User: The target is the cytotoxic translational repressor of a toxin-antitoxin stability system.

Target sequence: MKKVVTTPAVDLALRTLGPDEVRRIHAWFVHLANWDGDPFVRENSHALAEVPGVRVFRTSTDTRIFFTIEGDTITVLDVAKKQSIITTAAH

Starting binder: NPNVFDPNLAINIAQEMKRRFGISDADAELVKNLLLAVAEGDTSERARQYRRSVERVLAKAGDEAWDYFKQREFVVKVEAQEARERAARAAQ

Predicted starting complex, target first:
Amino acid sequence: MKKVVTTPAVDLALRTLGPDEVRRIHAWFVHLANWDGDPFVRENSHALAEVPGVRVFRTSTDTRIFFTIEGDTITVLDVAKKQSIITTAAH
Amino acid sequence: NPNVFDPNLAINIAQEMKRRFGISDADAELVKNLLLAVAEGDTSERARQYRRSVERVLAKAGDEAWDYFKQREFVVKVEAQEARERAARAAQ
């Protein structure tokens, strides 16, 4: 299992969401943590060509998770949800 | 100049959305203006109005347009932040 961490910007953005939404997003982080053992995560992630090292995990029709993998650590850079905008620390 | 965000990135994204998803010229202008506001870190009421308008554009254009826009918006954020960091290093 890889360690999943979030940026301060993601932490702040998650505080704007309801508890059920946050729980669902954290459940997807558990899936990401099992990158090596969960083919669903690998099959539903793709590299973002314009930003080296960044991948996008397509969880469902309404949520996308932007992340990097370095060694045993996954860093979540942004979470986009169709009905709300969640931004990265690029401010 | 790599120390300044290139506004052509925002222009090119808006034009590609016209080409791929058929959004109008007016809607593409809103997309461009939102992306420029995102790059500047602009949180004004005007920027919030652009965001609300673009959300309506994306809802009309469909899920593929939404996916494209969110990925390109992320790229804009990264490029703008990297330009700011390079400018800060150059000023040391």

All structures and effects on binding here are computed predictions rather than measurements.

Predict the outcome of the binder substitution W66->M on complex formation.

Expert: Complex formation is predicted to be strongly disfavoured. In the parent, W66 lies against the target's R64, A80, K81 and K82, while the variant has no reliable placement. Methionine probably cannot replace the broad ring against those long, basic side chains.

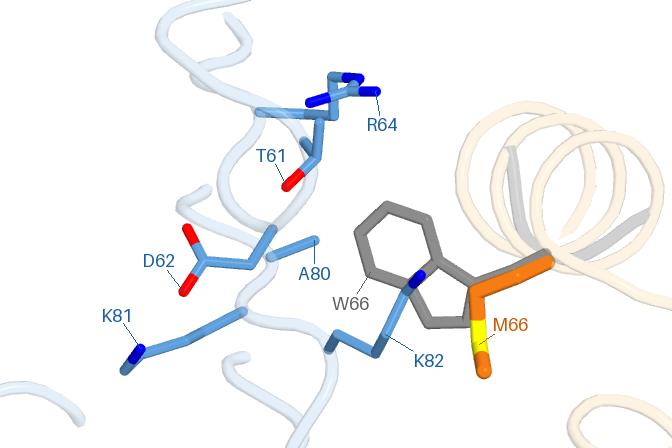
W66->M overlaid on the parent's pose near R64, A80, K81 and K82, with the old side chain gray, the new one orange and target residues blue. The close-ups each come from a single predicted structure, whose polar contacts are dashed; the text goes by what most predictions agree on, which may be fewer bonds.

User: Characterise the effect of D63->Y, Q71->N, K77->R and V78->L together.

Expert: Very unfavourable: predicted binding suffers greatly, and no clear pose emerges. In the parent, D63 and K77 form salt bridges with the target's K82 and D78, Q71 hydrogen-bonds to its H46, and V78 touches its V51. No single substitution can be blamed.

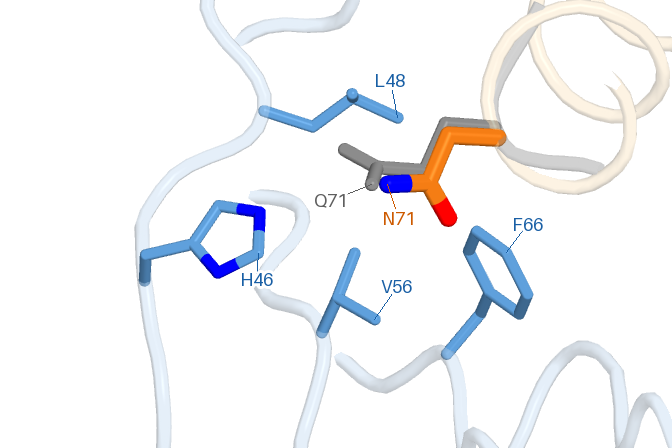
Q71->N overlaid on the parent's pose near the target's H46, L48, V56 and F66.

User: Does the F74->M variant retain less affinity than the parent?

Expert: Yes, it is predicted to retain far less, with uncertain docking. F74 nestles among the target's L48, V54, F66, L77 and D78. This largely hydrophobic patch seems to suit a rigid ring better than a flexible chain.

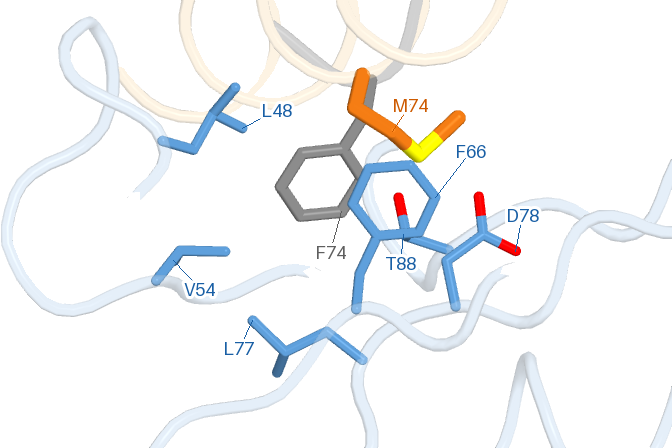
F74->M overlaid on the parent's pose near the target's L48, V54, F66 and L77.

User: Predict how Q71->L affects complex formation.

Expert: It is predicted to be heavily disfavoured, leaving no dependable pose. Q71 rests on the target's L48 and F66 while hydrogen-bonding to H46. Leucine's side chain cannot make that bond, suggesting this position needs a polar tip.

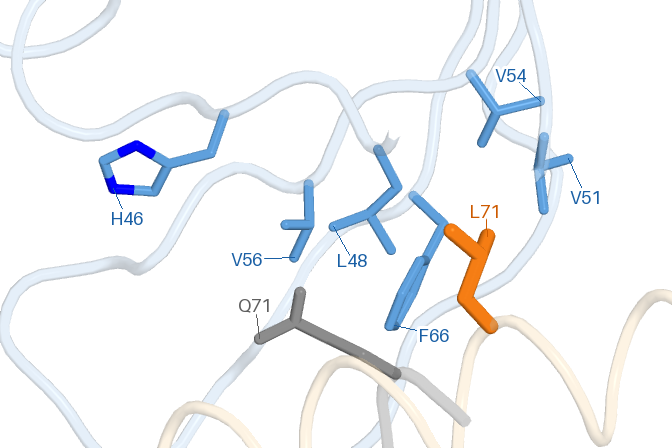
Q71->L beside the target's H46, L48 and F66.

User: Characterise the combination W66->F, E73->D, F74->K and E79->N.

Expert: Very unfavourable: modelled binding falls steeply and the pose is unresolved. E73 and E79 have no lasting target contacts in the parent. Shrinking W66 and putting a charge in place of F74 are plausible causes, though neither is isolated.

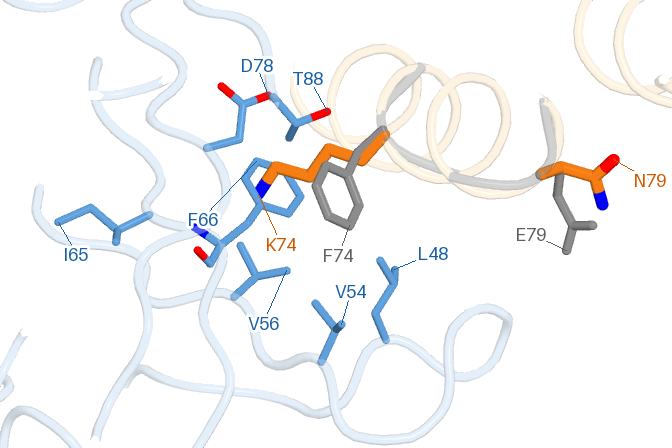
F74->K and E79->N overlaid on the parent's pose near the target's L48, V54, F66 and D78.

User: Does the variant with R72->E and R84->Y retain less affinity?

Expert: Yes, it is predicted to retain less. The salt bridge from R72 to the target's E50 gives way to two neighbouring negative charges. Repulsion is the likelier explanation, since binder position 84 makes no stable contact before or after.

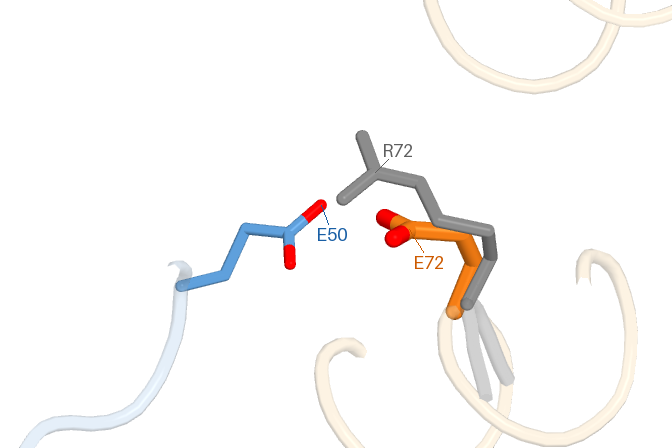
R72->E beside the target's E50.

User: Predict the outcome of E73->Q.

Expert: Complex formation is predicted to be disfavoured, and the binder's placement becomes uncertain. E73 has no persistent target partner, so the contacts do not explain this.

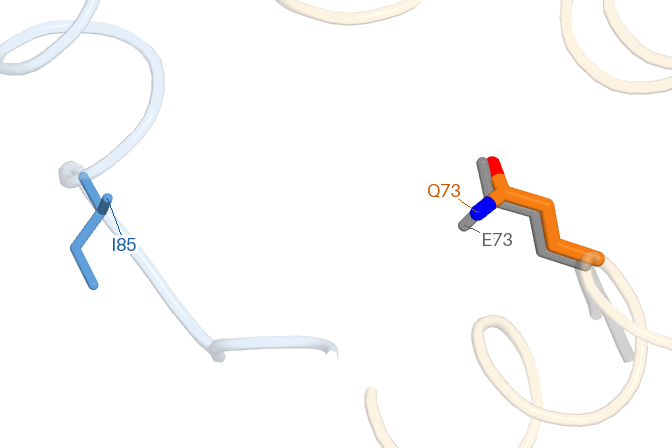
E73->Q near the target's I85.

User: Characterise E73->Q combined with E79->D.

Expert: Very unfavourable: predicted binding drops sharply, without a settled pose. The loss exceeds that of E73->Q alone, but neither parent residue steadily touches the target, so the reason is unclear.

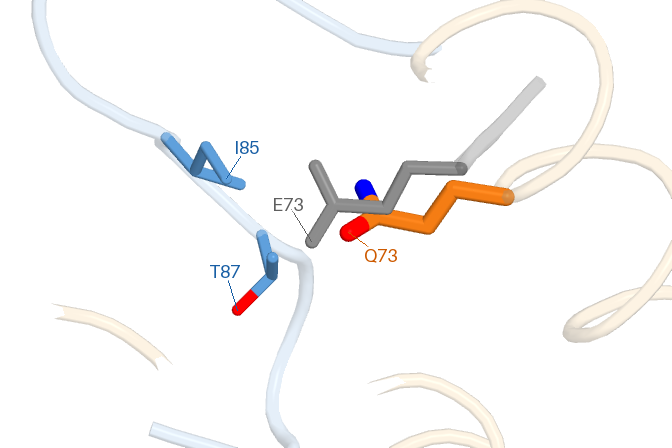
E73->Q near the target's I85 and T87.

User: Does a variant with V75->I, K77->T, Q81->E and R84->M retain less affinity?

Expert: Yes, far less is predicted, and no convincing pose appears. The parent's V75 sits against the target's L48 and E50, and K77 pairs with its D78, while Q81 and R84 lack regular contacts. Crowding at 75 or losing the charge pair could contribute.

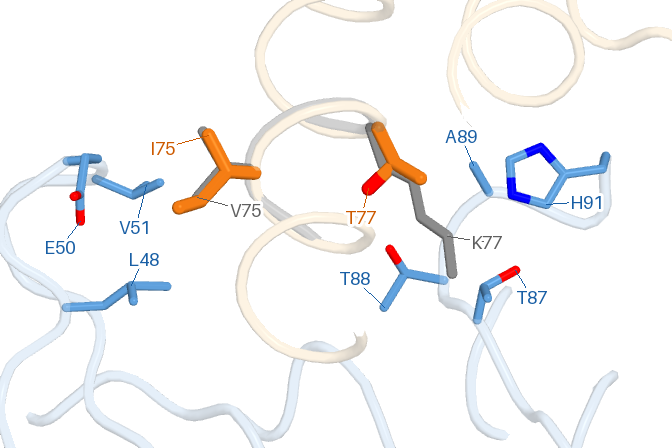
V75->I and K77->T with the target's L48, E50, V51 and T88.

User: Predict the outcome of W66->Q with R84->L.

Expert: Complex formation is predicted to be strongly disfavoured, with no trustworthy pose. R84 has no steady partner, so suspicion falls on losing the tryptophan's packing around the target's A80, consistent with W66->M.

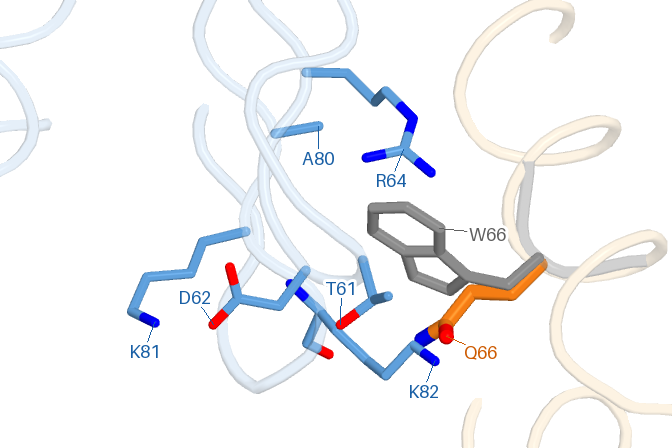
W66->Q overlaid on the parent's pose near the target's R64, A80, K81 and K82.

User: Characterise K70->E, F74->D, E79->K and Q81->M together.

Expert: Unfavourable: predicted binding suffers and the docking is unclear. The parent's K70 touches the target's A80, whereas E79 and Q81 hold no contacts. Aspartate at 74 would face hydrophobic residues and the target's acidic D78, a likely mismatch, though its share is unknown.

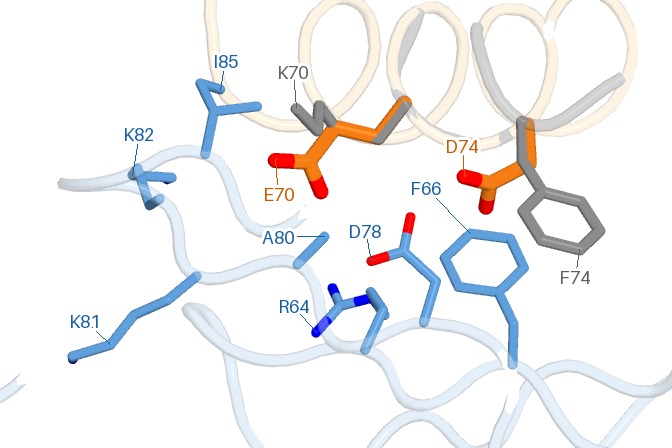
F74->D and K70->E overlaid on the parent's pose near the target's R64, F66, D78 and A80.

User: Does the variant with E55->L and E79->R retain less affinity?

Expert: No, it is predicted to retain about the same. R79 gains a hydrogen bond to the backbone of the target's E50 without evident benefit, and position 55, on the binder's third helix, stays unengaged. The parent is kept.

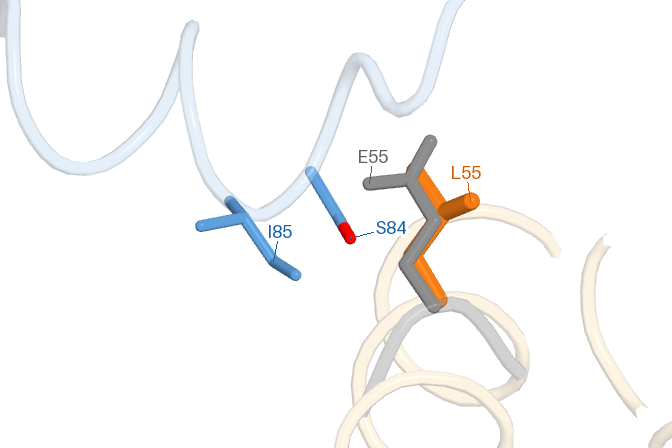
E55->L near the target's S84 and I85.

User: Predict the outcome of F74->I.

Expert: Complex formation is predicted to be greatly disfavoured, with no firm pose. Isoleucine is hydrophobic but shorter and branched, and probably cannot span the target patch from L48 to L77 as phenylalanine does.

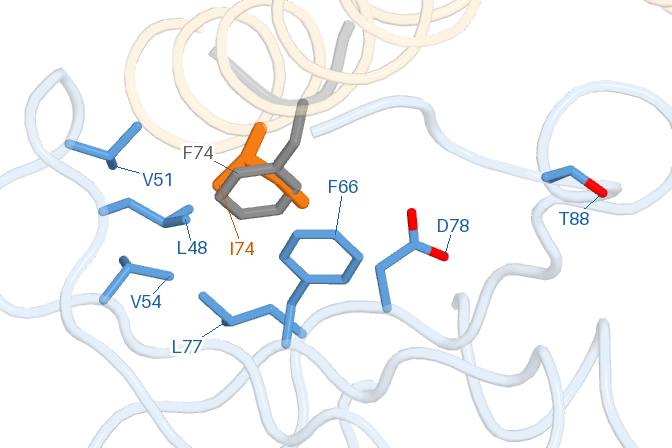
F74->I among the target's L48, V54, F66 and L77.

User: Characterise the effect of V78->H.

Expert: Favourable: predicted binding improves, and this variant becomes the parent. Both valine and histidine lean on V51 in a target loop. The ring may cover it better, but the unchanged partner leaves the gain largely unexplained.

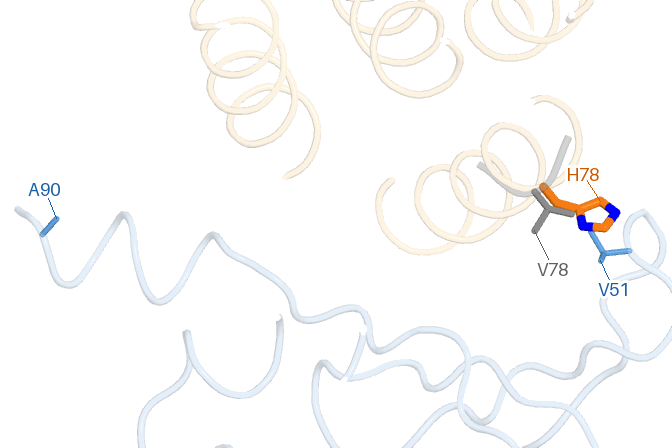
V78->H beside the target's V51 and A90.

User: Does the S53->A variant retain less affinity than this parent?

Expert: No, predicted affinity is about the same. Neither side chain at this third-helix position engages the target, and the substitution is not carried forward.

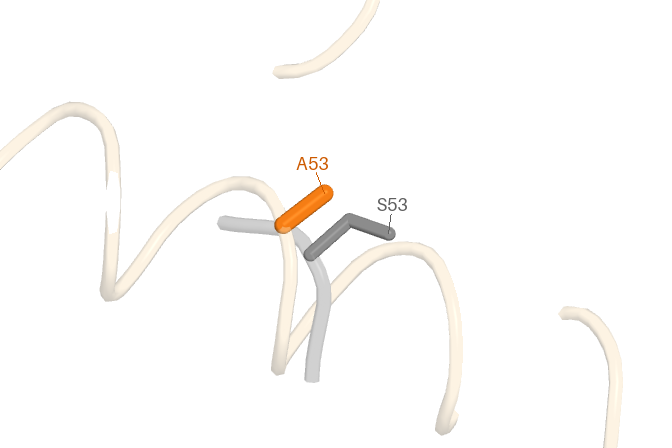
S53->A, with no target residue close enough to draw.

User: Predict the outcome of Q71->E with E79->S.

Expert: Complex formation is predicted to be favoured, and both substitutions join the parent. E71 keeps glutamine's hydrogen bond to the target's H46 and its contact with F66, adding packing on L48 and V56 and a salt bridge to R58. S79 loses a glancing contact with the target's E50. The new charge pair plausibly drives the gain, though it is not tested separately.

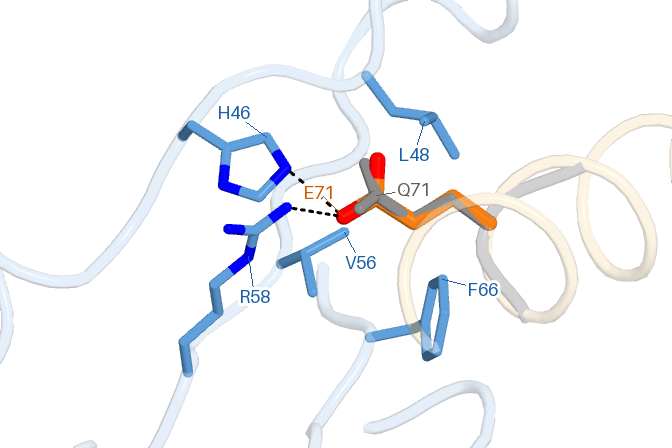
Q71->E among the target's H46, L48, V56, R58 and F66.

User: Characterise the effect of K70->M.

Expert: Neutral: predicted binding is essentially unaltered, so the parent stays. Lysine touches only the target's A80, whereas methionine also reaches R64, K81 and K82. However, the binder's W66 loses R64, A80 and K81, so packing appears to be traded rather than added.

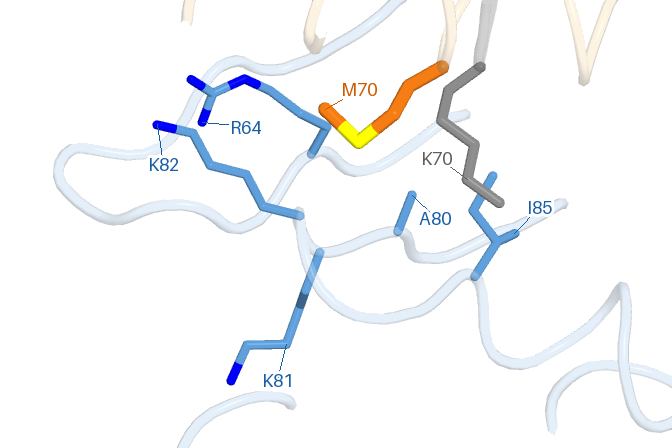
K70->M beside the target's R64, A80, K81 and K82.

User: Does a variant with S53->A, E55->R, K70->M and R72->M retain less affinity?

Expert: No, it is predicted to hold more, and all four are kept. M70 again takes over packing from W66, and M72 rests against the target's E50 in place of arginine's salt bridge. A53 makes no contact, and R55 loses glutamate's faint touch on the target's Q83. S53->A and K70->M are each neutral alone, which points to E55->R, R72->M or a combined effect.

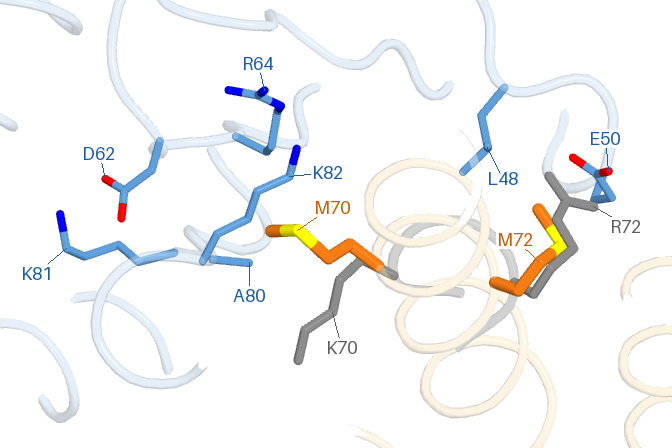
K70->M and R72->M with the target's E50, R64, A80, K81 and K82.

User: Which design is best overall, and what does this target want from a binder?

Expert: That last variant is best, with a confidently modelled interface and predicted binding far better than at the start.

Final binder: NPNVFDPNLAINIAQEMKRRFGISDADAELVKNLLLAVAEGDTSERARQYRRAVRRVLAKAGDEAWDYFMEMEFVVKHSAQEARERAARAAQ

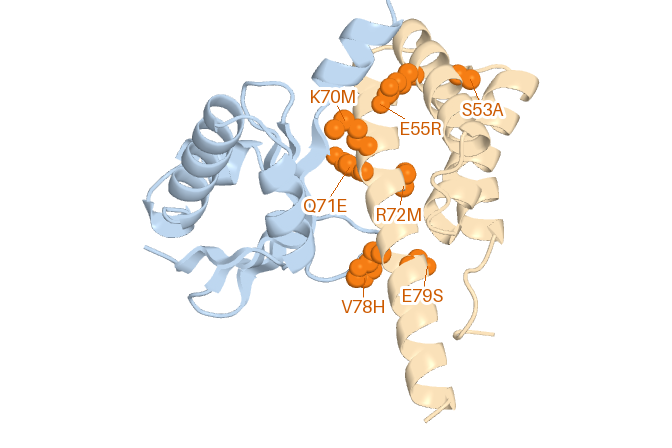
The final complex, with the target pale blue, the binder pale orange and side chains that differ from the start as orange spheres.

The predictions favour an interface carried by the binder's fourth helix. F74 supplies an aromatic ring for the target's L48, V54, F66 and L77. Position 71 suits a polar side chain that reaches the target's H46, with glutamate also pairing with R58. W66 and M70 provide broad packing across the target's R64, A80, K81 and K82.

Around these, the binder's acidic D67 pairs with the target's R64 and K82, and its basic K77 with the target's D78. M72, V75 and H78 cover the target loop containing L48, E50 and V51, with histidine preferred over valine at 78.

The predictions argue against replacing F74 or W66 with smaller or more flexible residues, placing leucine at 71, and probably putting a negative charge at 72 beside the target's E50. They also favour keeping the binder's E73, although no contact explains why.